# Nanobody mutations against a Sel1 repeat family protein

The target is a Sel1 repeat family protein.

Target sequence: MARFEINNAEHAGMGPQTITSDVFFQMGINHSIGRGVPADMVAAHMWFNLAAAQGNREAIRYRQEISQEMSASEIAEAQRHAREWLYRH

Starting nanobody sequence: EVQLVESGGGLVKPGGSLRLSCAASGFTGSNRTMAWFRQAPGKEREFVSAIYPLGGTEYADSVKGRFTISRDNAKNSLYLQMNSLRAEDTAVYYCARRRKSSSSDWSDSKAYWGQGTLVTVSS

All structures and changes in binding described here come from computation, not from measurement.

## The CDR loops around target S32, M41 and E69

The first mutant changes R to S at position 32 and S to D at position 104 of the nanobody (numbered sequentially along the chain), and it is a far poorer predicted binder. In the starting design, binder R32 rests against target E69 and binder S104 against target M41. The mutant cannot be placed reliably on the target, so its contacts are unknown, and either mutation could be responsible. The starting design remains the template, the best design so far and the one on which each mutant is built.

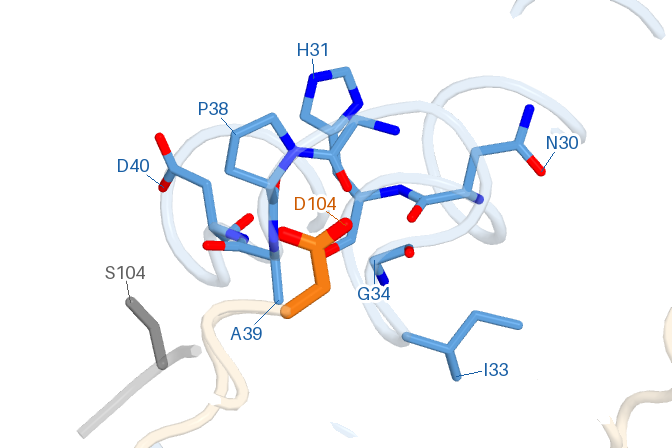
S to D at binder position 104, overlaid on the template's pose near target P38, A39 and D40, with the old side chain gray, the new one orange and target residues blue. Only one of the repeated predictions is pictured each time, with dashes for its possible hydrogen bonds; the text counts only contacts that most of the models share.

With D to W at position 105, predicted binding is essentially unchanged. Binder D105 only grazes target A39, whereas the tryptophan lies against target S32, A39 and M41 and hydrogen-bonds to the S32 backbone. Binder S101 also gains a hydrogen bond to target E74. However, binder R98 loses its bond to the target S32 backbone, and binder S104 leaves target M41. Gains and losses appear to cancel, and the mutation is not kept.

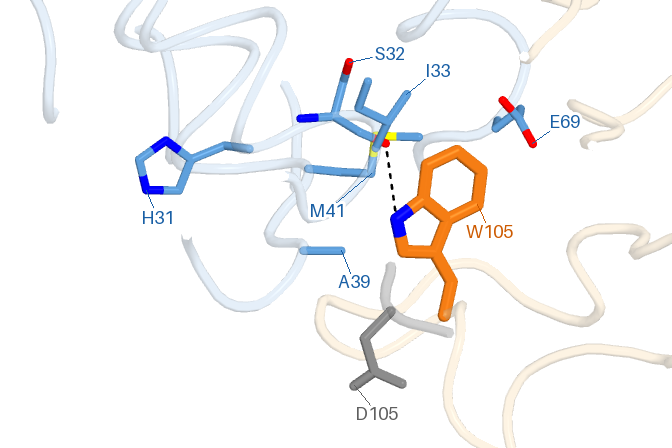
D to W at binder position 105, with target S32, A39 and M41.

Changing Y to T at position 52 is predicted to diminish binding greatly. Binder Y52, in CDR2, hydrogen-bonds to target S32 and sets its ring among target I33, Y62, E65 and I66. The mutant has no dependable modelled position. Threonine also has a hydroxyl, but is probably too short to reach the same partner or fill the ring's space.

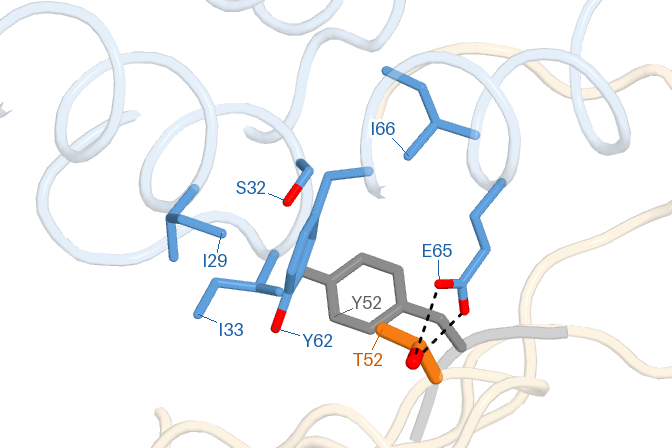
Y to T at binder position 52, among target S32, I33, Y62, E65 and I66.

Pairing G to I at position 56 with S to Y at position 101 sharply reduces predicted binding. The backbone of binder G56 hydrogen-bonds to target E65, while binder S101 just brushes target E69 and E74. Glycine permits turns that a branched residue resists, so isoleucine may distort CDR2. With no trustworthy structure, though, the tyrosine cannot be excluded as the cause.

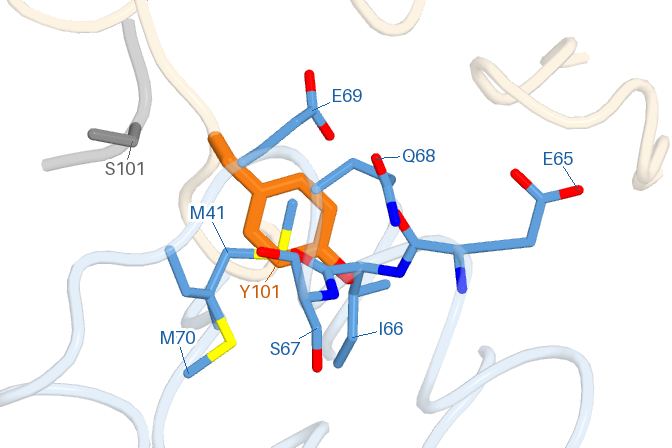
S to Y at binder position 101, overlaid on the template's pose near target Q68, E69 and M70.

A mutant with T to N at position 33 and S to R at position 101 is predicted to bind far worse. Binder T33, in CDR1, hydrogen-bonds to target E69 through both backbone and side chain, and binder S101 lies at the edge of the same site. Arginine might look attractive near a glutamate, yet no convincing complex emerges, and its effect cannot be separated from that of the asparagine.

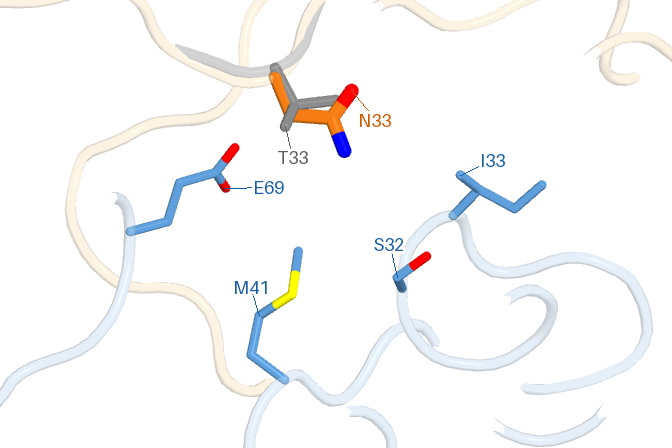
T to N at binder position 33, with target S32, I33, M41 and E69.

When R to S at position 98 accompanies K to R at position 100, the modelled interface deteriorates severely. Binder R98, in CDR3, forms a salt bridge with target E69, hydrogen-bonds to the target S32 backbone and leans on target M41. Binder K100 has no consistent partner. The mutant's placement is uncertain, but losing the reach and charge of R98 is the likelier explanation.

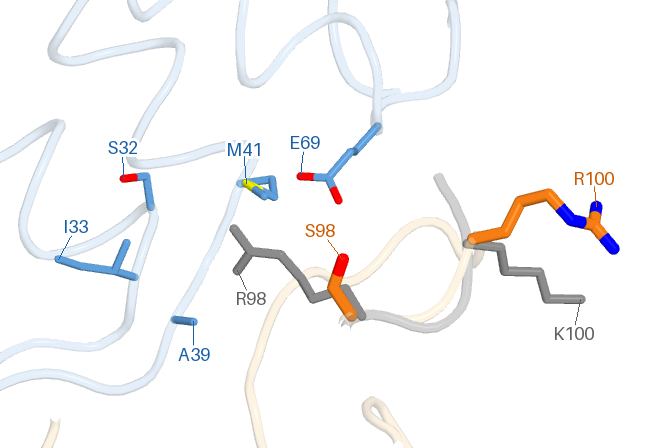
R to S at binder position 98 and K to R at position 100, overlaid on the template's pose near target S32, M41 and E69.

A to W at position 50 gives a much poorer predicted binder. The methyl group of binder A50, at the start of CDR2, only just reaches target I33. A faint contact need not mean there is room to grow: the indole probably overcrowds this spot, and the mutant finds no well-defined seat on the target.

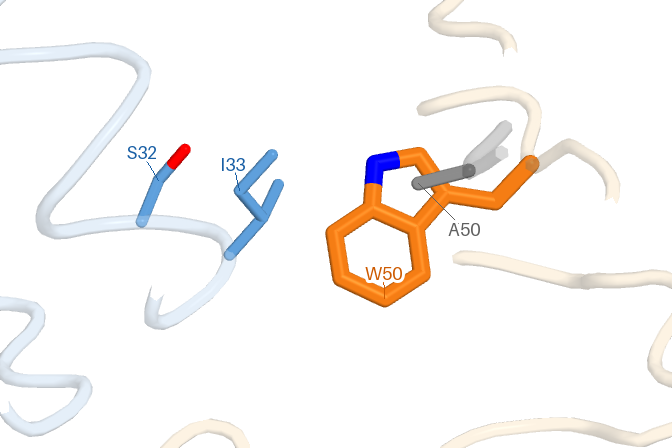
A to W at binder position 50, beside target S32 and I33.

With R to E at position 32 and R to H at position 98, predicted binding is greatly reduced. Both binder arginines contact target E69 in the template. The new contacts cannot be read with confidence, but one mutation brings a negative charge near that glutamate and the other supplies a shorter, mostly neutral side chain. Either could spoil the charge match.

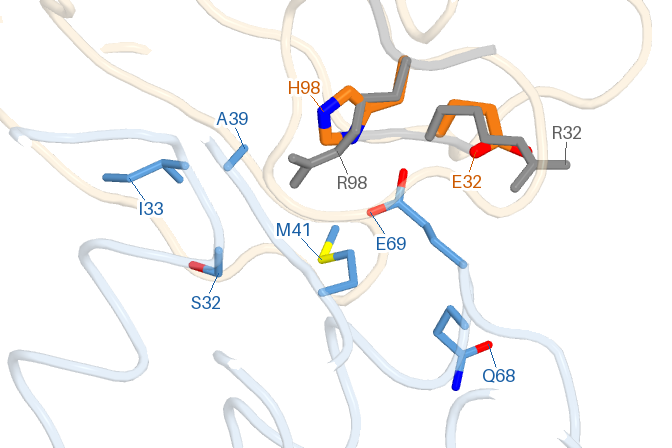
R to E at binder position 32 and R to H at position 98, overlaid on the template's pose near target M41, Q68 and E69.

Combining Y to R at position 52 with R to Y at position 98 yields a far poorer predicted binder. The composition is the same, but the complex is no longer modelled reliably. The two sites seem to need different chemistry: a ring at binder position 52 to lie against target Y62 and I66, and a positive charge at binder position 98 to pair with target E69.

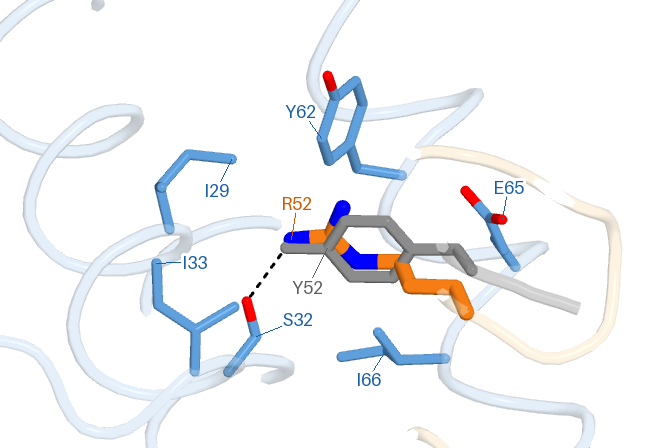
Y to R at binder position 52, among target S32, I33, Y62, E65 and I66.

Together, Y to D at position 59 and S to K at position 104 are predicted to diminish binding severely. Binder Y59 hydrogen-bonds to target R35 through its backbone, which aspartate could in principle also do, and binder S104 touches target M41. No reliable arrangement is found for the mutant, and the old contacts do not clearly explain the loss.

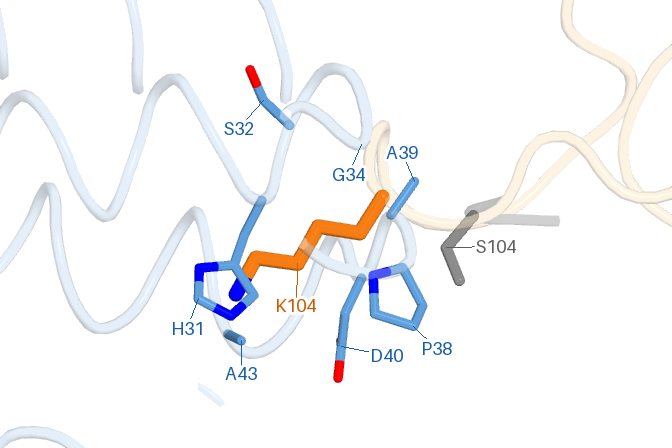
S to K at binder position 104, overlaid on the template's pose near target P38, A39 and D40.

The mutant carrying R to K at position 98 and S to R at position 101 is predicted to bind much worse. Its position on the target is unresolved. Lysine keeps the charge, but may be unable to span target E69 and the S32 backbone as arginine's broad guanidinium group does. Arginine at binder position 101 also appeared in an earlier poor mutant, so it is a suspect too. The template is still the starting design.

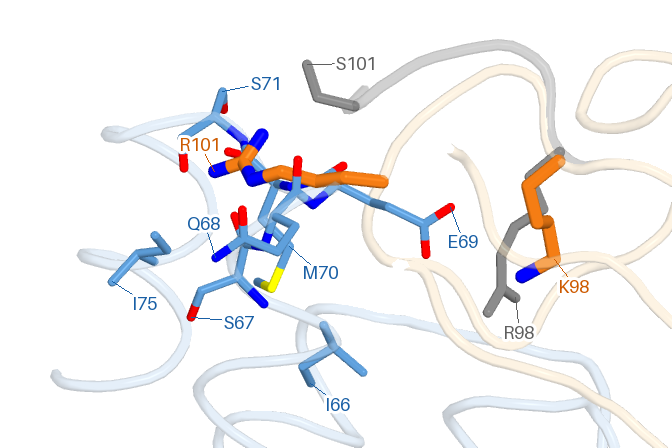
R to K at binder position 98 and S to R at position 101, overlaid on the template's pose near target Q68, E69 and M70.

## The flanks of CDR2 and target Q26, I29 and I33

With E to Y at position 58 and S to D at position 102, predicted binding is improved. Binder E58 lay against target I29 and I33 and formed a salt bridge with target R35. The tyrosine keeps the I29 contact and hydrogen-bonds to target Q26, while binder residue 102 skims target E74 both before and after. Elsewhere, binder Y59 loses its bond to target R35, binder R98 its bond to target S32, and binder S104 its contact with target M41.

A ring with a polar tip plausibly suits neighbouring isoleucine and glutamine side chains, although the pairing prevents crediting the tyrosine alone. Both mutations enter the template.

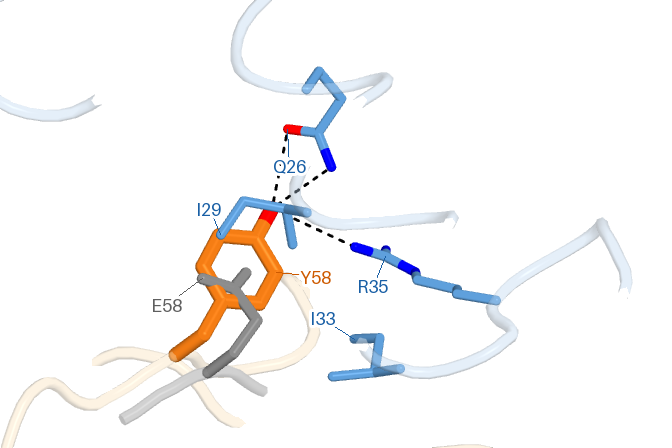
E to Y at binder position 58, with target Q26, I29, I33 and R35.

On this template, A to R at position 50 makes the modelled interface deteriorate drastically. The binder's alanine sits close to target I33, and the arginine mutant cannot be positioned with any certainty. Since tryptophan and arginine differ so much in chemistry, their shared bulk is the likely problem.

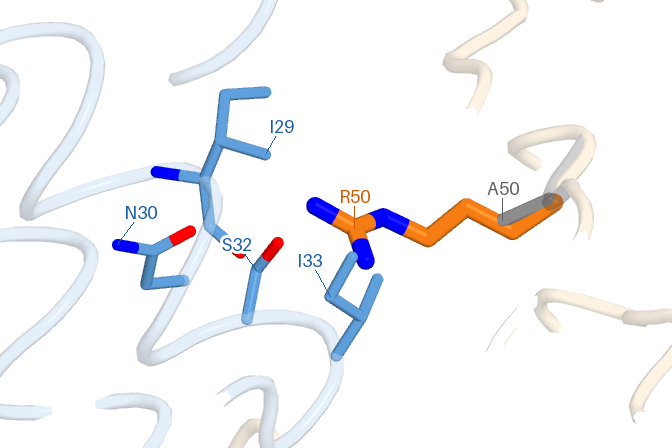
A to R at binder position 50, overlaid on the template's pose near target I29, S32 and I33.

Changing Y to R at position 58 produces a far poorer predicted binder. It removes the ring that meets target I29 and the hydroxyl that bonds to target Q26, and no credible complex is obtained. A positive charge may also be unwelcome near target R35, the partner of the original glutamate. The template keeps Y58.

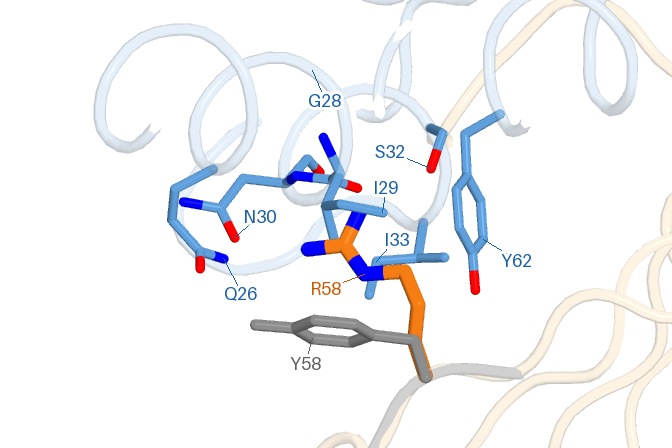
Y to R at binder position 58, overlaid on the template's pose near target Q26, I29 and I33.

## CDR1 and CDR2 along the target helix from Q64 to E69

P to H at position 53 reduces predicted binding. Binder P53 nestles against target Q68 and E69. Histidine retains Q68 and makes a backbone hydrogen bond to target E65, but gives up E69, and neighbouring binder Y52 loses contact with target I33. Proline's compact, rigid ring may hold the loop in a shape that better fits the helix, and it stays in the template.

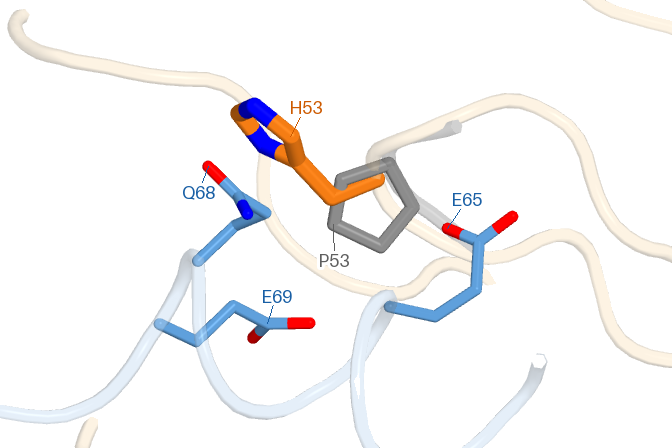
P to H at binder position 53, beside target E65, Q68 and E69.

T to L at position 33 is predicted to boost binding. The binder loses threonine's side-chain hydrogen bond to target E69 but keeps the backbone one. Leucine now reaches target I33, while binder Y52 loses its contact with that residue. Nonpolar contact here seems to be worth more than the hydroxyl's bond, which would also fit the poor showing of the double mutant containing polar asparagine. L33 joins the template.

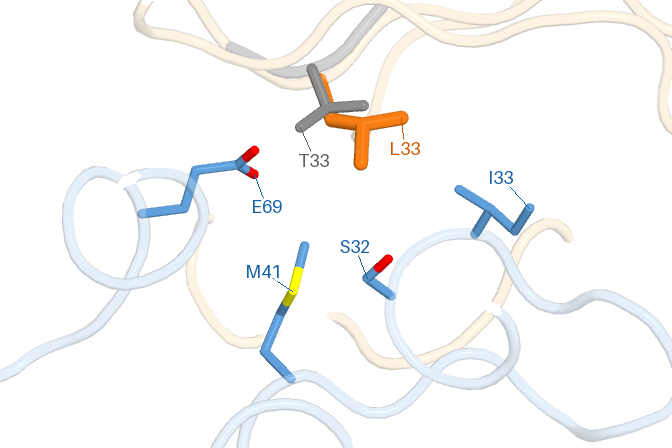
T to L at binder position 33, with target S32, I33, M41 and E69.

With L to F at position 54, the nanobody is predicted to bind far worse. Binder L54 lies across target Q64, E65 and Q68. Phenylalanine keeps the latter two and the backbone hydrogen bond to E65, but loses Q64. Binder P53 also leaves target E69, and a backbone hydrogen bond between binder S104 and target A39 disappears. The flat ring may fit the helix poorly and shift the binder, though these modest changes only partly explain so large a drop. Leucine is retained.

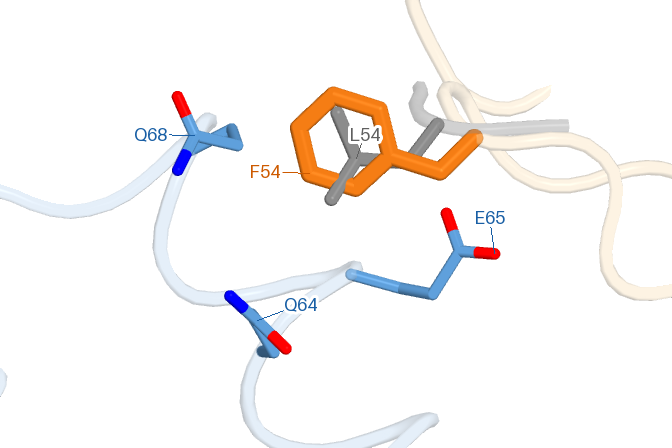
L to F at binder position 54, beside target Q64, E65 and Q68.

## CDR3 beside target I33

A to Y at position 111 gives a better predicted binder. Binder A111 makes no lasting contact, whereas tyrosine rests on target I33 and hydrogen-bonds to its backbone. Binder W106 gives up those same interactions, and the backbone bond between binder S104 and target A39 is lost. Tyrosine thus takes over an existing role, perhaps with better geometry, and the mutation is kept.

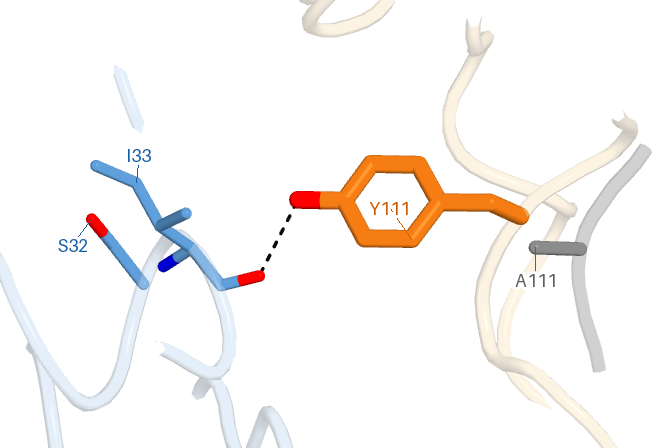
A to Y at binder position 111, beside target S32 and I33.

## The interface as a whole

The best design carries T to L at position 33, E to Y at position 58, S to D at position 102 and A to Y at position 111. It is a far better predicted binder than the starting design, and its interface is modelled with confidence.

Final nanobody sequence: EVQLVESGGGLVKPGGSLRLSCAASGFTGSNRLMAWFRQAPGKEREFVSAIYPLGGTYYADSVKGRFTISRDNAKNSLYLQMNSLRAEDTAVYYCARRRKSDSSDWSDSKYYWGQGTLVTVSS

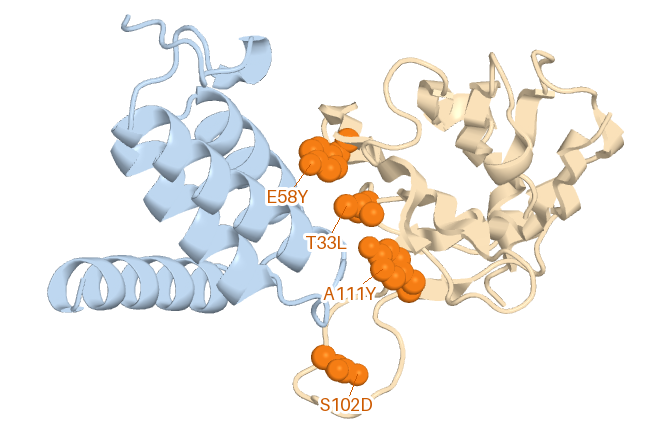
The whole final complex, with the target pale blue, the binder pale orange and side chains that differ from the start as orange spheres.

The predictions favor a binder whose CDR2 fits closely along the target helix from Y62 to E69. That means tyrosine at binder position 52, which also bonds to target S32, proline at 53 and leucine at 54. The backbones of binder G55 and G56 bond to target E65, and that of binder T57 to target Y62, so the loop's shape probably matters as much as its side chains.

Around target E69, the favored design keeps binder R32 and R98, both of which form salt bridges with it in the final model. Around target I29 and I33, the predictions favor nonpolar surface with well-placed hydroxyls: leucine at binder position 33 and tyrosines at 58 and 111, supported by framework F47 and a small alanine at 50. Binder D102 has no demonstrated benefit of its own.

They disfavor bulk at binder position 50, a short side chain at 52, histidine at 53, phenylalanine at 54 and arginine at 58. Every mutant that replaces binder R32, G56, Y59, R98, K100, S101 or S104 is also a far poorer predicted binder, although those positions are only ever changed in pairs. Extra contacts alone are not enough, as tryptophan at position 105 shows, so each new interaction should be weighed against those it displaces.